# Mutating a nanobody against a Flavobacterium RelE/ParE toxin

The target, a type II toxin-antitoxin system RelE/ParE family toxin from an unclassified Flavobacterium: MKIKFSKIAQLEYEEIIYYLYDNFGKEKATKFSDLLKQNLKQVKQFPESFSFFQNTDKRKFMVNPYITVIYYVNKDLECVEILNFWFNRSNPEVLLQHL

The starting nanobody: QVQLQESGGGLVQAGGSLRLSCAASGRTSSIDNMGWFRQAPGKEREFVAAIDRTRIVTNYADSVKGRFTISRDNAKNTVYLQMNSLKPEDTAVYYCAAAREITDDDDYQYWGQGTQVTVSS

Modelled complex:
Amino acid sequence: MKIKFSKIAQLEYEEIIYYLYDNFGKEKATKFSDLLKQNLKQVKQFPESFSFFQNTDKRKFMVNPYITVIYYVNKDLECVEILNFWFNRSNPEVLLQHL
Amino acid sequence: QVQLQESGGGLVQAGGSLRLSCAASGRTSSIDNMGWFRQAPGKEREFVAAIDRTRIVTNYADSVKGRFTISRDNAKNTVYLQMNSLKPEDTAVYYCAAAREITDDDDYQYWGQGTQVTVSS
Repeated sequence: MKIKFSKIAQLEYEEIIYYLYDNFGKEKATKFSDLLKQNLKQVKQFPESFSFFQNTDKRKFMVNPYITVIYYVNKDLECVEILNFWFNRSNPEVLLQHL
Repeated sequence: QVQLQESGGGLVQAGGSLRLSCAASGRTSSIDNMGWFRQAPGKEREFVAAIDRTRIVTNYADSVKGRFTISRDNAKNTVYLQMNSLKPEDTAVYYCAAAREITDDDDYQYWGQGTQVTVSS
């Protein structure tokens, strides 16, 4: 399957990279990106291997203990849609309004 | 709908330096990752280096770490490869590549024509 990022997911990814770089340095930011790419490789091969997010038809995986990726398996388009990056301790209600 | 044009290749003696450039044109606003690959005669194309849109995340093949530096000017839609301490083993055609999505090395959609780098002993 192909991977596609929503515009908001792309912006959230870049904000996370800038945050990690500014606060913890380049190695931490690069490690986050590398872990994300490992997860994306697994999702491309096994799109339905991760659990559902709340009571939605969207799925999730953790990149690290702090950051979760929300995605949707679009079988008609044969793609995995990366919808959002979510901080694990954030209130999910704001995110759910946009799913 | 993205065109990539490499430049800066040539002949250099071992221990020397070269700087490759790759200018992207067309619908460049969607490009996230840009990178360099190389192919020596009789070998498969191999990854060299990549840089993302933030310019913070960079990746290098082990064989070039510490000698090559990738950089990117987003205003010019141009990626650069500074190659120092060149070795005969670095002799190859170097290809610029671009991807629309955050990706590993498997998923580059746009490719340049290549530029020859020859490192003599």

The site spanned two helices and an N-terminal strand of the toxin. The nanobody's CDR2 covered target Ile17, Tyr18 and Tyr21, with polar contacts around them, while CDR3 reached toward target Phe5 and several lysines. Numbering runs sequentially along each chain, not by an antibody scheme.

All structures and binding effects here are model predictions, and experiments might show something different.

## 1. D32E, R53V and D107N

Binder Asp32 hydrogen-bonded to target Gln10, close to the like charge of Glu14. Binder Arg53 and Asp107 formed salt bridges with target Glu14 and Lys44, respectively. Swapping in these mutations gave a weaker predicted binder than the starting design.

Both bridges disappeared, as did binder Glu101's hydrogen bond to the target backbone. Glu32 lost the Gln10 bond but stayed near Glu14, so the mutant probably gave up attraction while keeping repulsion.

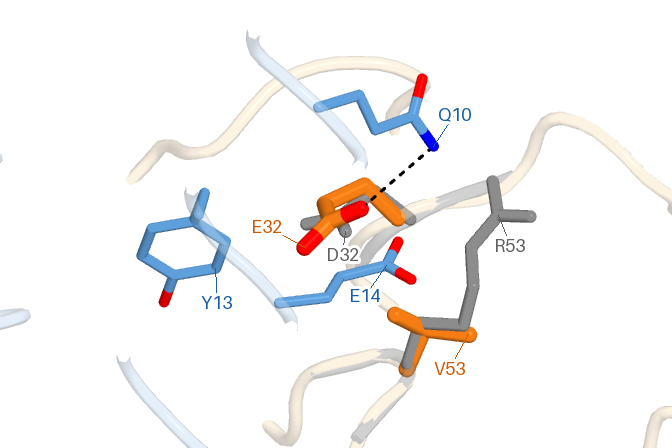
D32E and R53V near target Gln10, Tyr13 and Glu14, with old side chains in gray, new ones in orange and target residues in blue. In every panel, a dashed line is a polar contact in that particular model; the discussion ignores those that don't recur across predictions.

## 2. D52S, R53Y and I56V

Binder Asp52 hydrogen-bonded to target Tyr13, Arg53 paired with Glu14, and Ile56 lay against Ile17, Tyr18 and Tyr21. The predicted binding outlook was strongly negative.

The mutant could not be placed reliably on the toxin. Removing two charged partners while trimming a hydrophobic one may have loosened CDR2 too much.

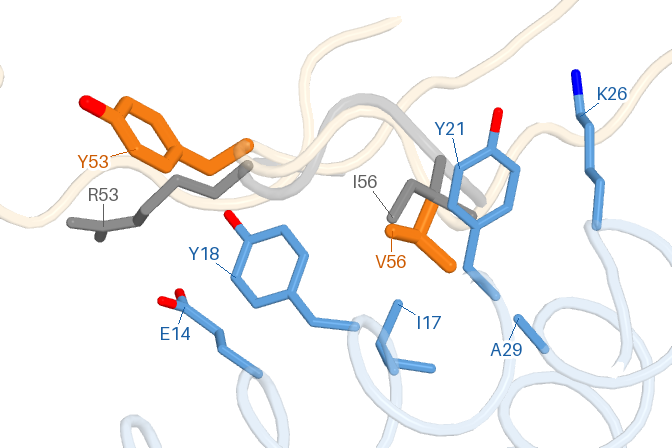
I56V and R53Y laid onto the earlier design's pose, near target Glu14, Ile17, Tyr18 and Tyr21.

## 3. D32N, T54F and I102T

Binder Asp32 bonded to target Gln10, Thr54 sat against Glu14, Ile17 and Tyr18, and Ile102 touched Phe5, Tyr13 and Lys37. The computed verdict was a severely impaired binder.

No dependable binding mode emerged. Phenylalanine may have crowded the space at 54, and threonine offers the target's aromatic rings less nonpolar surface than isoleucine does.

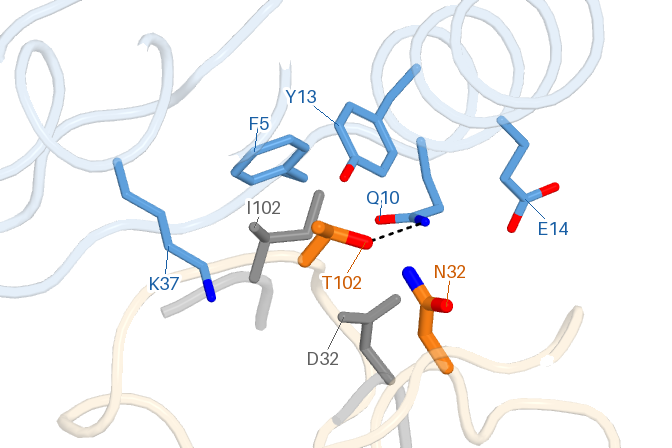
I102T and D32N near target Phe5, Gln10, Tyr13 and Glu14.

## 4. V57Y and I102L

Binder Val57 rested on target Ile17 and Ser33, and Ile102 on Phe5, Tyr13 and Lys37. The pair proved sharply affinity-reducing in the prediction.

Leu102 kept the same neighbors. Tyr57 left Ile17 for Thr30, Ser33 and Lys37 and hydrogen-bonded to Asp34, while binder Asn59 lost its bond to Lys37. The ring may have been too large to sit beside Ile17.

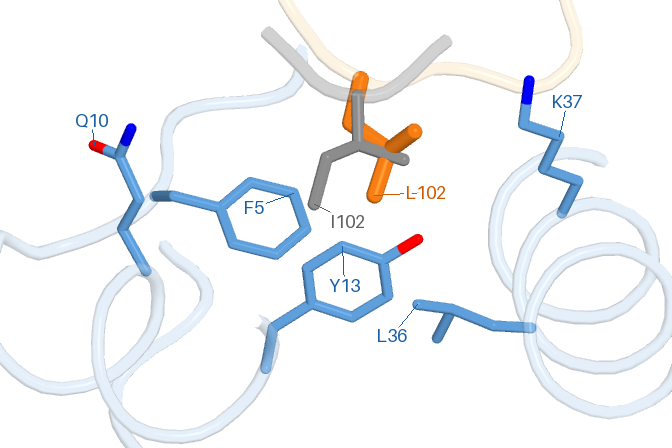
I102L among target Phe5, Tyr13, Leu36 and Lys37.

## 5. D52N and T103V

Binder Asp52 hydrogen-bonded to target Tyr13, while Thr103 only grazed Lys37. This mutant's modelled grip was looser than the running best's.

Val103 settled against Phe5, Lys37 and Leu40, but Asn52 hardly reached Tyr13. Binder Asp32 and Asn59 lost their hydrogen bonds too, and Glu101 left Lys4. A neutral amide accepts a tyrosine's hydrogen bond less strongly than a carboxylate, which may have contributed.

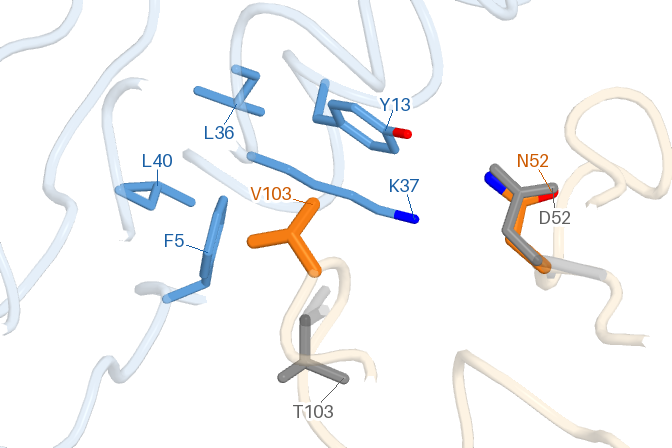
T103V and D52N near target Phe5, Tyr13, Lys37 and Leu40.

## 6. T54F, I56L and T58D

Binder Thr54 and Ile56 shared target Ile17 and Tyr18, and Thr58 hydrogen-bonded to Lys26. With these mutations, the nanobody ended up a much weaker predicted binder.

Its position on the toxin was uncertain. Aspartate could in principle pair with Lys26, but replacing three β-branched residues at once may have reshaped the loop.

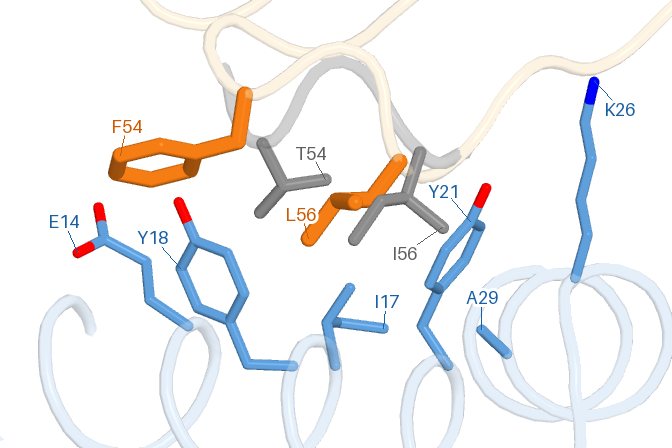
I56L and T54F beside target Glu14, Ile17, Tyr18 and Tyr21.

## 7. I56V, N59M and E101Y

Binder Ile56 touched target Ile17, Tyr18 and Tyr21, and Asn59 bonded to Lys37. Glu101 lay along Lys4 and hydrogen-bonded to the Phe5 backbone. The outlook for binding was computed to be negative.

The shorter Val56 no longer reached Tyr18, and Met59 found no lasting partner. Tyr101 lay against Lys4 and Phe5 without the backbone bond. Each position gave something up, so the blame could not be assigned.

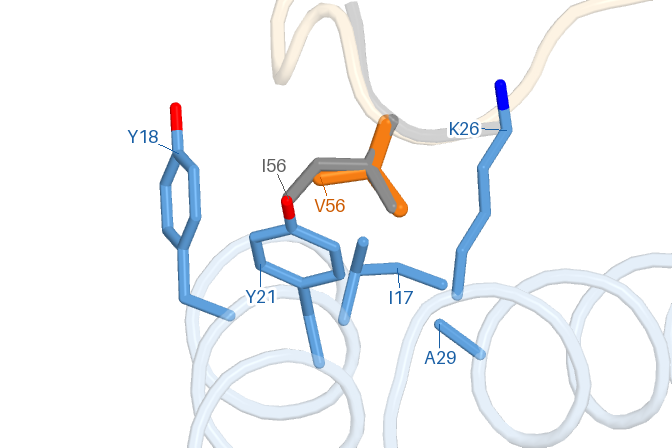
I56V facing target Ile17, Tyr18 and Tyr21.

## 8. R53K, I56E and N59V

Binder Arg53 paired with target Glu14, Ile56 covered the patch around Ile17, and Asn59 bonded to Lys37. The verdict was a heavily impaired binder, as modelled.

No trustworthy pose was found. Lysine preserved the positive charge, but glutamate brought a charge to a nonpolar patch, and valine's side chain cannot hydrogen-bond. Either could have been costly.

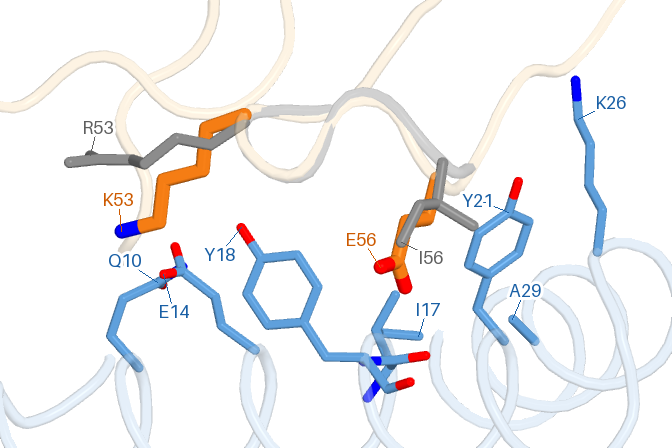
I56E and R53K laid onto the earlier design's pose, near target Glu14, Ile17, Tyr18 and Tyr21.

## 9. D52Y, I56F and N59S

Binder Asp52 and Asn59 bonded to target Tyr13 and Lys37, while Ile56 met Ile17, Tyr18 and Tyr21. This set was predicted to reduce affinity greatly.

The complex could not be modelled with confidence. Two new aromatic rings may have been more than CDR2 could fit against the helix.

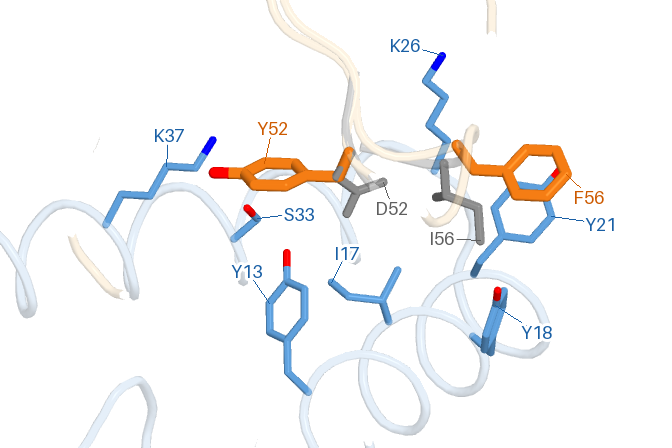
I56F and D52Y laid onto the earlier design's pose, near target Tyr13, Ile17, Tyr18 and Tyr21.

## 10. D32I, D52M and R53G

Binder Asp32, Asp52 and Arg53 made polar contacts with target Gln10, Tyr13 and Glu14, respectively. The mutant's predicted grip was far looser than before.

There was no reliable pose to inspect. None of the new side chains could reproduce those polar contacts, and glycine may also have made CDR2 floppier.

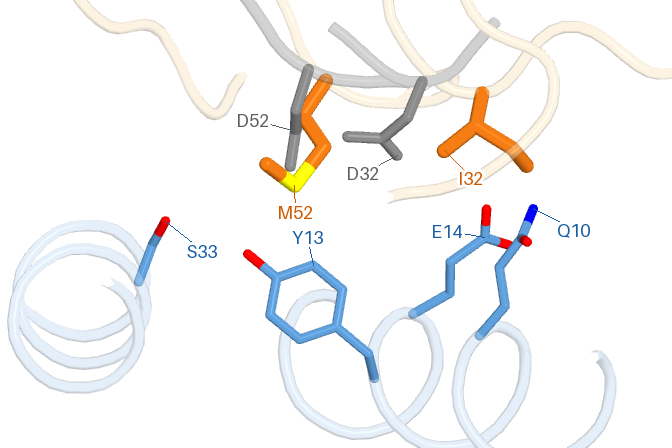
D32I and D52M near target Gln10, Tyr13 and Glu14.

## 11. D32N and T103V

Binder Asp32 bonded to target Gln10 near the negative Glu14, and Thr103 just brushed Lys37. Swapping in this pair produced a stronger predicted binder, which became the running best.

The contacts did little to explain it: both new residues touched the target only lightly, and binder Ile102 eased away from Lys37. Removing a negative charge beside Glu14 may have helped. Each mutation had appeared in a losing mutant, but in different company.

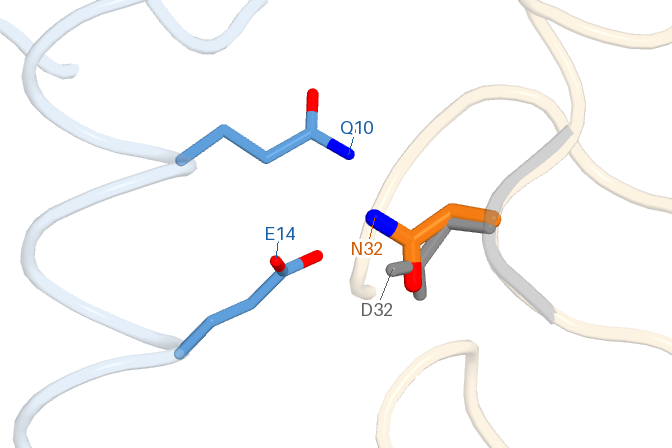
D32N beside target Gln10 and Glu14.

## 12. I56E, V57S and E101I

Binder Ile56 and Val57 flanked target Ile17, and Glu101 touched Lys4 and Phe5, bonding to the latter's backbone. The computed binding outlook was very poor.

The mutant had no well-defined placement. Making both 56 and 57 polar probably stripped Ile17 of its hydrophobic cover, leaving the effect of Ile101 unreadable.

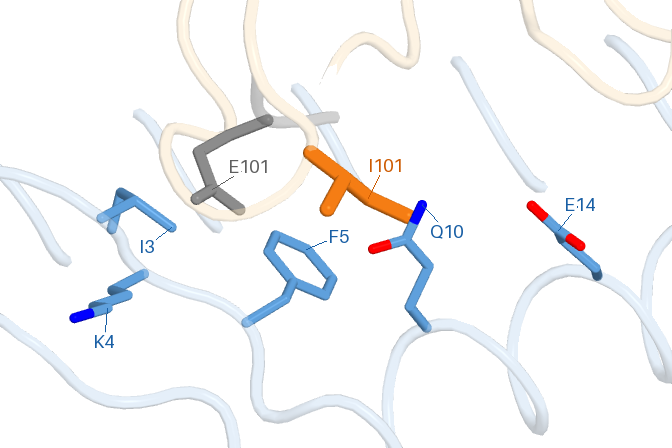
E101I laid onto the earlier design's pose, near target Ile3, Lys4 and Phe5.

## 13. V57I, R100Y and E101Y

Binder Val57 touched target Ile17 and Ser33, Arg100 had no consistent partner, and Glu101 lay along Lys4 and Phe5. The predicted verdict was an improved binder, and all three mutations joined the running best.

Ile57 kept its neighbors and added Ala29. Tyr100 took over Lys4, while Tyr101 nestled among Ile3, Phe5, Leu36 and Leu40. Elsewhere, binder Asn32 met Gln10, Val103 reached Leu40, and Asp104 formed a salt bridge with Lys44. In exchange, binder Ile102 left Phe5, Thr58 lay less closely against Lys26, and Asn59 lost a bond to Asp34.

Burying more nonpolar surface was the likely benefit. Tyr101 had missed both leucines in mutant 7, so its fit seemed to depend on the surrounding residues.

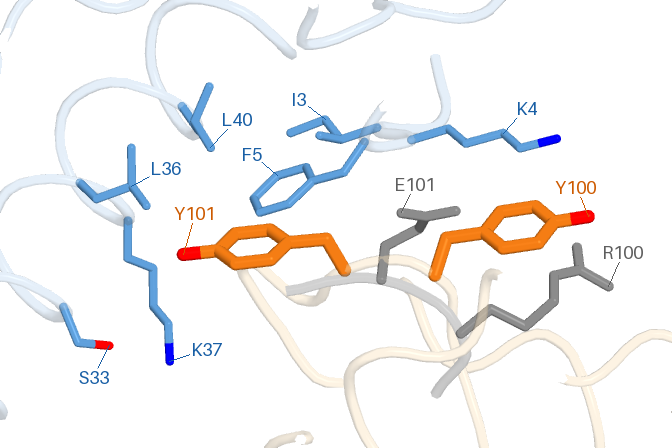
E101Y and R100Y near target Ile3, Lys4, Phe5, Leu36 and Leu40.

## 14. T54L and Y101W

Binder Thr54 touched target Glu14, Ile17 and Tyr18, and Tyr101 filled the patch of Ile3, Phe5, Leu36 and Leu40. These mutations were modelled as strongly affinity-reducing.

Leu54 kept the same partners, but Trp101 shifted to Phe5 and Tyr13, abandoning Ile3 and both leucines. Binder Asp52 lost its Tyr13 bond, and Asn32 drew back from Gln10. The larger ring may not have fitted, though Leu54 could also have nudged CDR2.

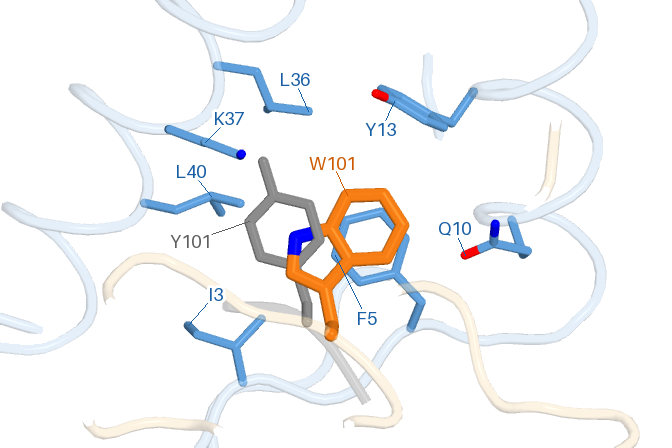
Y101W near target Ile3, Phe5, Tyr13, Leu36 and Leu40.

## 15. T54L, I56N and D104R

Binder Thr54 and Ile56 lay over target Ile17 and Tyr18, and Asp104 paired with Lys44. The mutant's expected grip was much looser than the running best's.

No convincing pose formed. Arginine would face a like charge at Lys44 and asparagine would suit the nonpolar patch poorly, so both were plausible culprits alongside the bulkier Leu54.

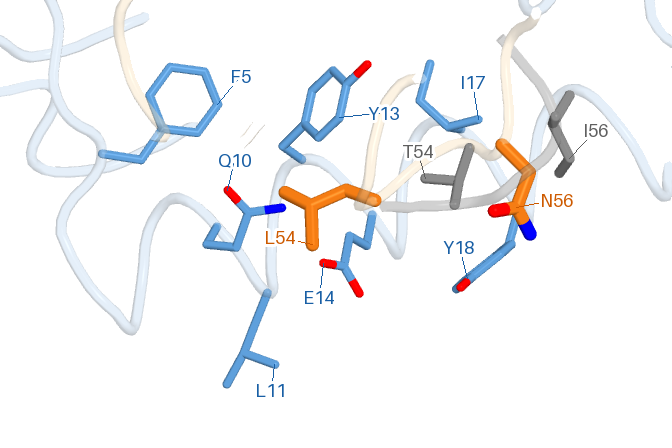
T54L and I56N laid onto the earlier design's pose, near target Glu14, Ile17 and Tyr18.

## 16. I102V and Q109E

Binder Ile102 now only skimmed target Lys37, and Gln109 scarcely met Lys2. With this pair swapped in, the nanobody was predicted to bind about as well as the running best, which stayed unchanged.

Val102 remained marginal, while Glu109 formed a salt bridge with Lys2. Such a bridge at the rim may gain little, because water already solvates both charges well.

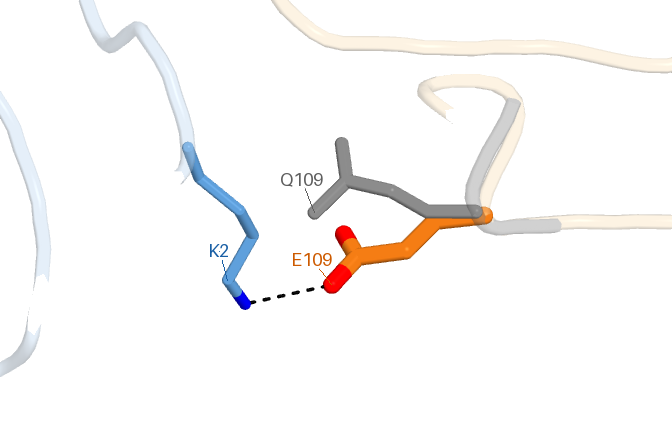
Q109E beside target Lys2.

## 17. R53F, I56F and I57S

Binder Arg53 paired with target Glu14, and Ile56 and Ile57 enclosed Ile17. The predicted outlook for binding was deeply negative.

The mutant's placement was unreliable. It probably suffered from losing both the salt bridge and the close aliphatic fit around Ile17.

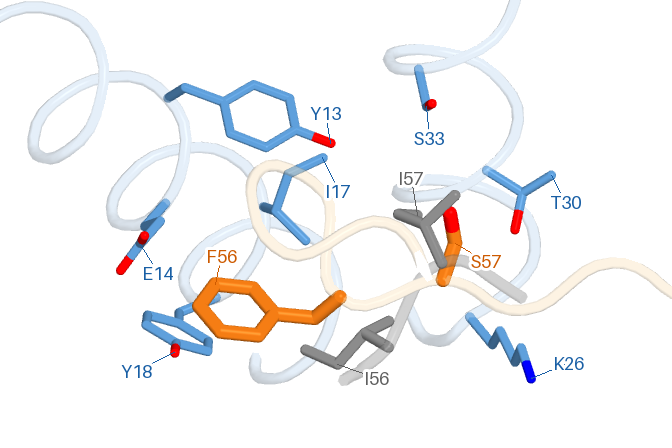
I56F and I57S laid onto the earlier design's pose, near target Ile17, Tyr18 and Ser33.

## 18. I56L and Y101H

Binder Ile56 touched target Ile17, Tyr18 and Tyr21, and Tyr101 contacted Ile3, Phe5, Leu36 and Leu40. The modelled verdict was a badly impaired binder.

Leu56 kept the same partners. His101 moved to Ile3 and Lys4, hydrogen-bonding to the Ile3 backbone, while binder Ile102 moved onto Phe5, Tyr13 and Leu36. That rearrangement apparently did not replace the tyrosine's burial, although a poorer fit of Leu56 could not be excluded.

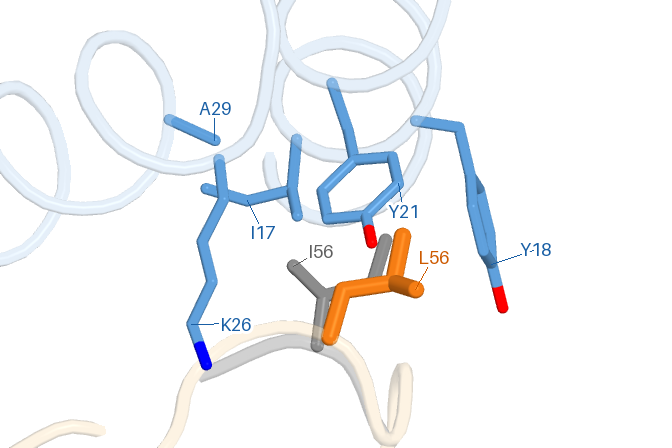
I56L against target Ile17, Tyr18 and Tyr21.

## What this target wants

Mutant 13 was the best overall, carrying D32N, V57I, R100Y, E101Y and T103V. It had a confidently modelled interface and was predicted to bind far better than the starting nanobody.

The final sequence: QVQLQESGGGLVQAGGSLRLSCAASGRTSSINNMGWFRQAPGKEREFVAAIDRTRIITNYADSVKGRFTISRDNAKNTVYLQMNSLKPEDTAVYYCAAAYYIVDDDDYQYWGQGTQVTVSS

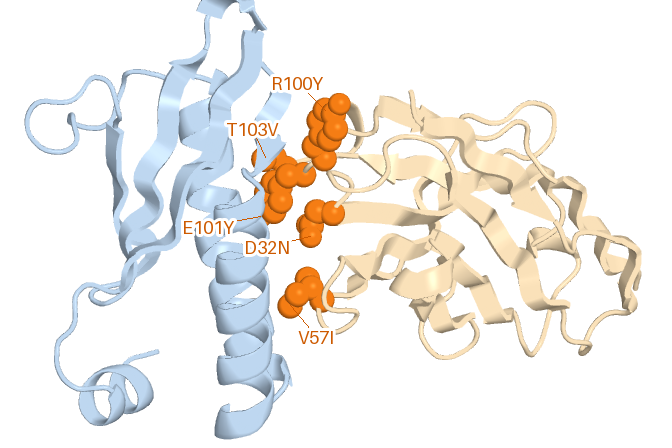
The final complex, with the target in pale blue, the binder in pale orange and side chains that differ from the start as orange spheres.

The predictions favor covering two hydrophobic patches, though mutations always came in groups, so individual preferences are inferences. Around target Ile17, Tyr18 and Tyr21, they favor a compact threonine at binder position 54 and isoleucines at 56 and 57. At target Ile3, Phe5, Leu36 and Leu40, they favor binder Tyr101, flanked by Tyr100 against Lys4 and Val103 against Leu40 and Lys41.

Around these patches, they favor matched polar partners: binder Asp52 for target Tyr13, Arg53 for Glu14, Thr58 for Lys26, and Asp104 and Asp107 for Lys44. A neutral Asn32 can hydrogen-bond to Gln10 without repelling Glu14.

The predictions argue against aromatic bulk in CDR2, polar residues at 56 or 57, and trading Tyr101 for tryptophan or histidine. Every mutant that altered binder position 52, 53, 54 or 56 fared worse, so those are best left alone.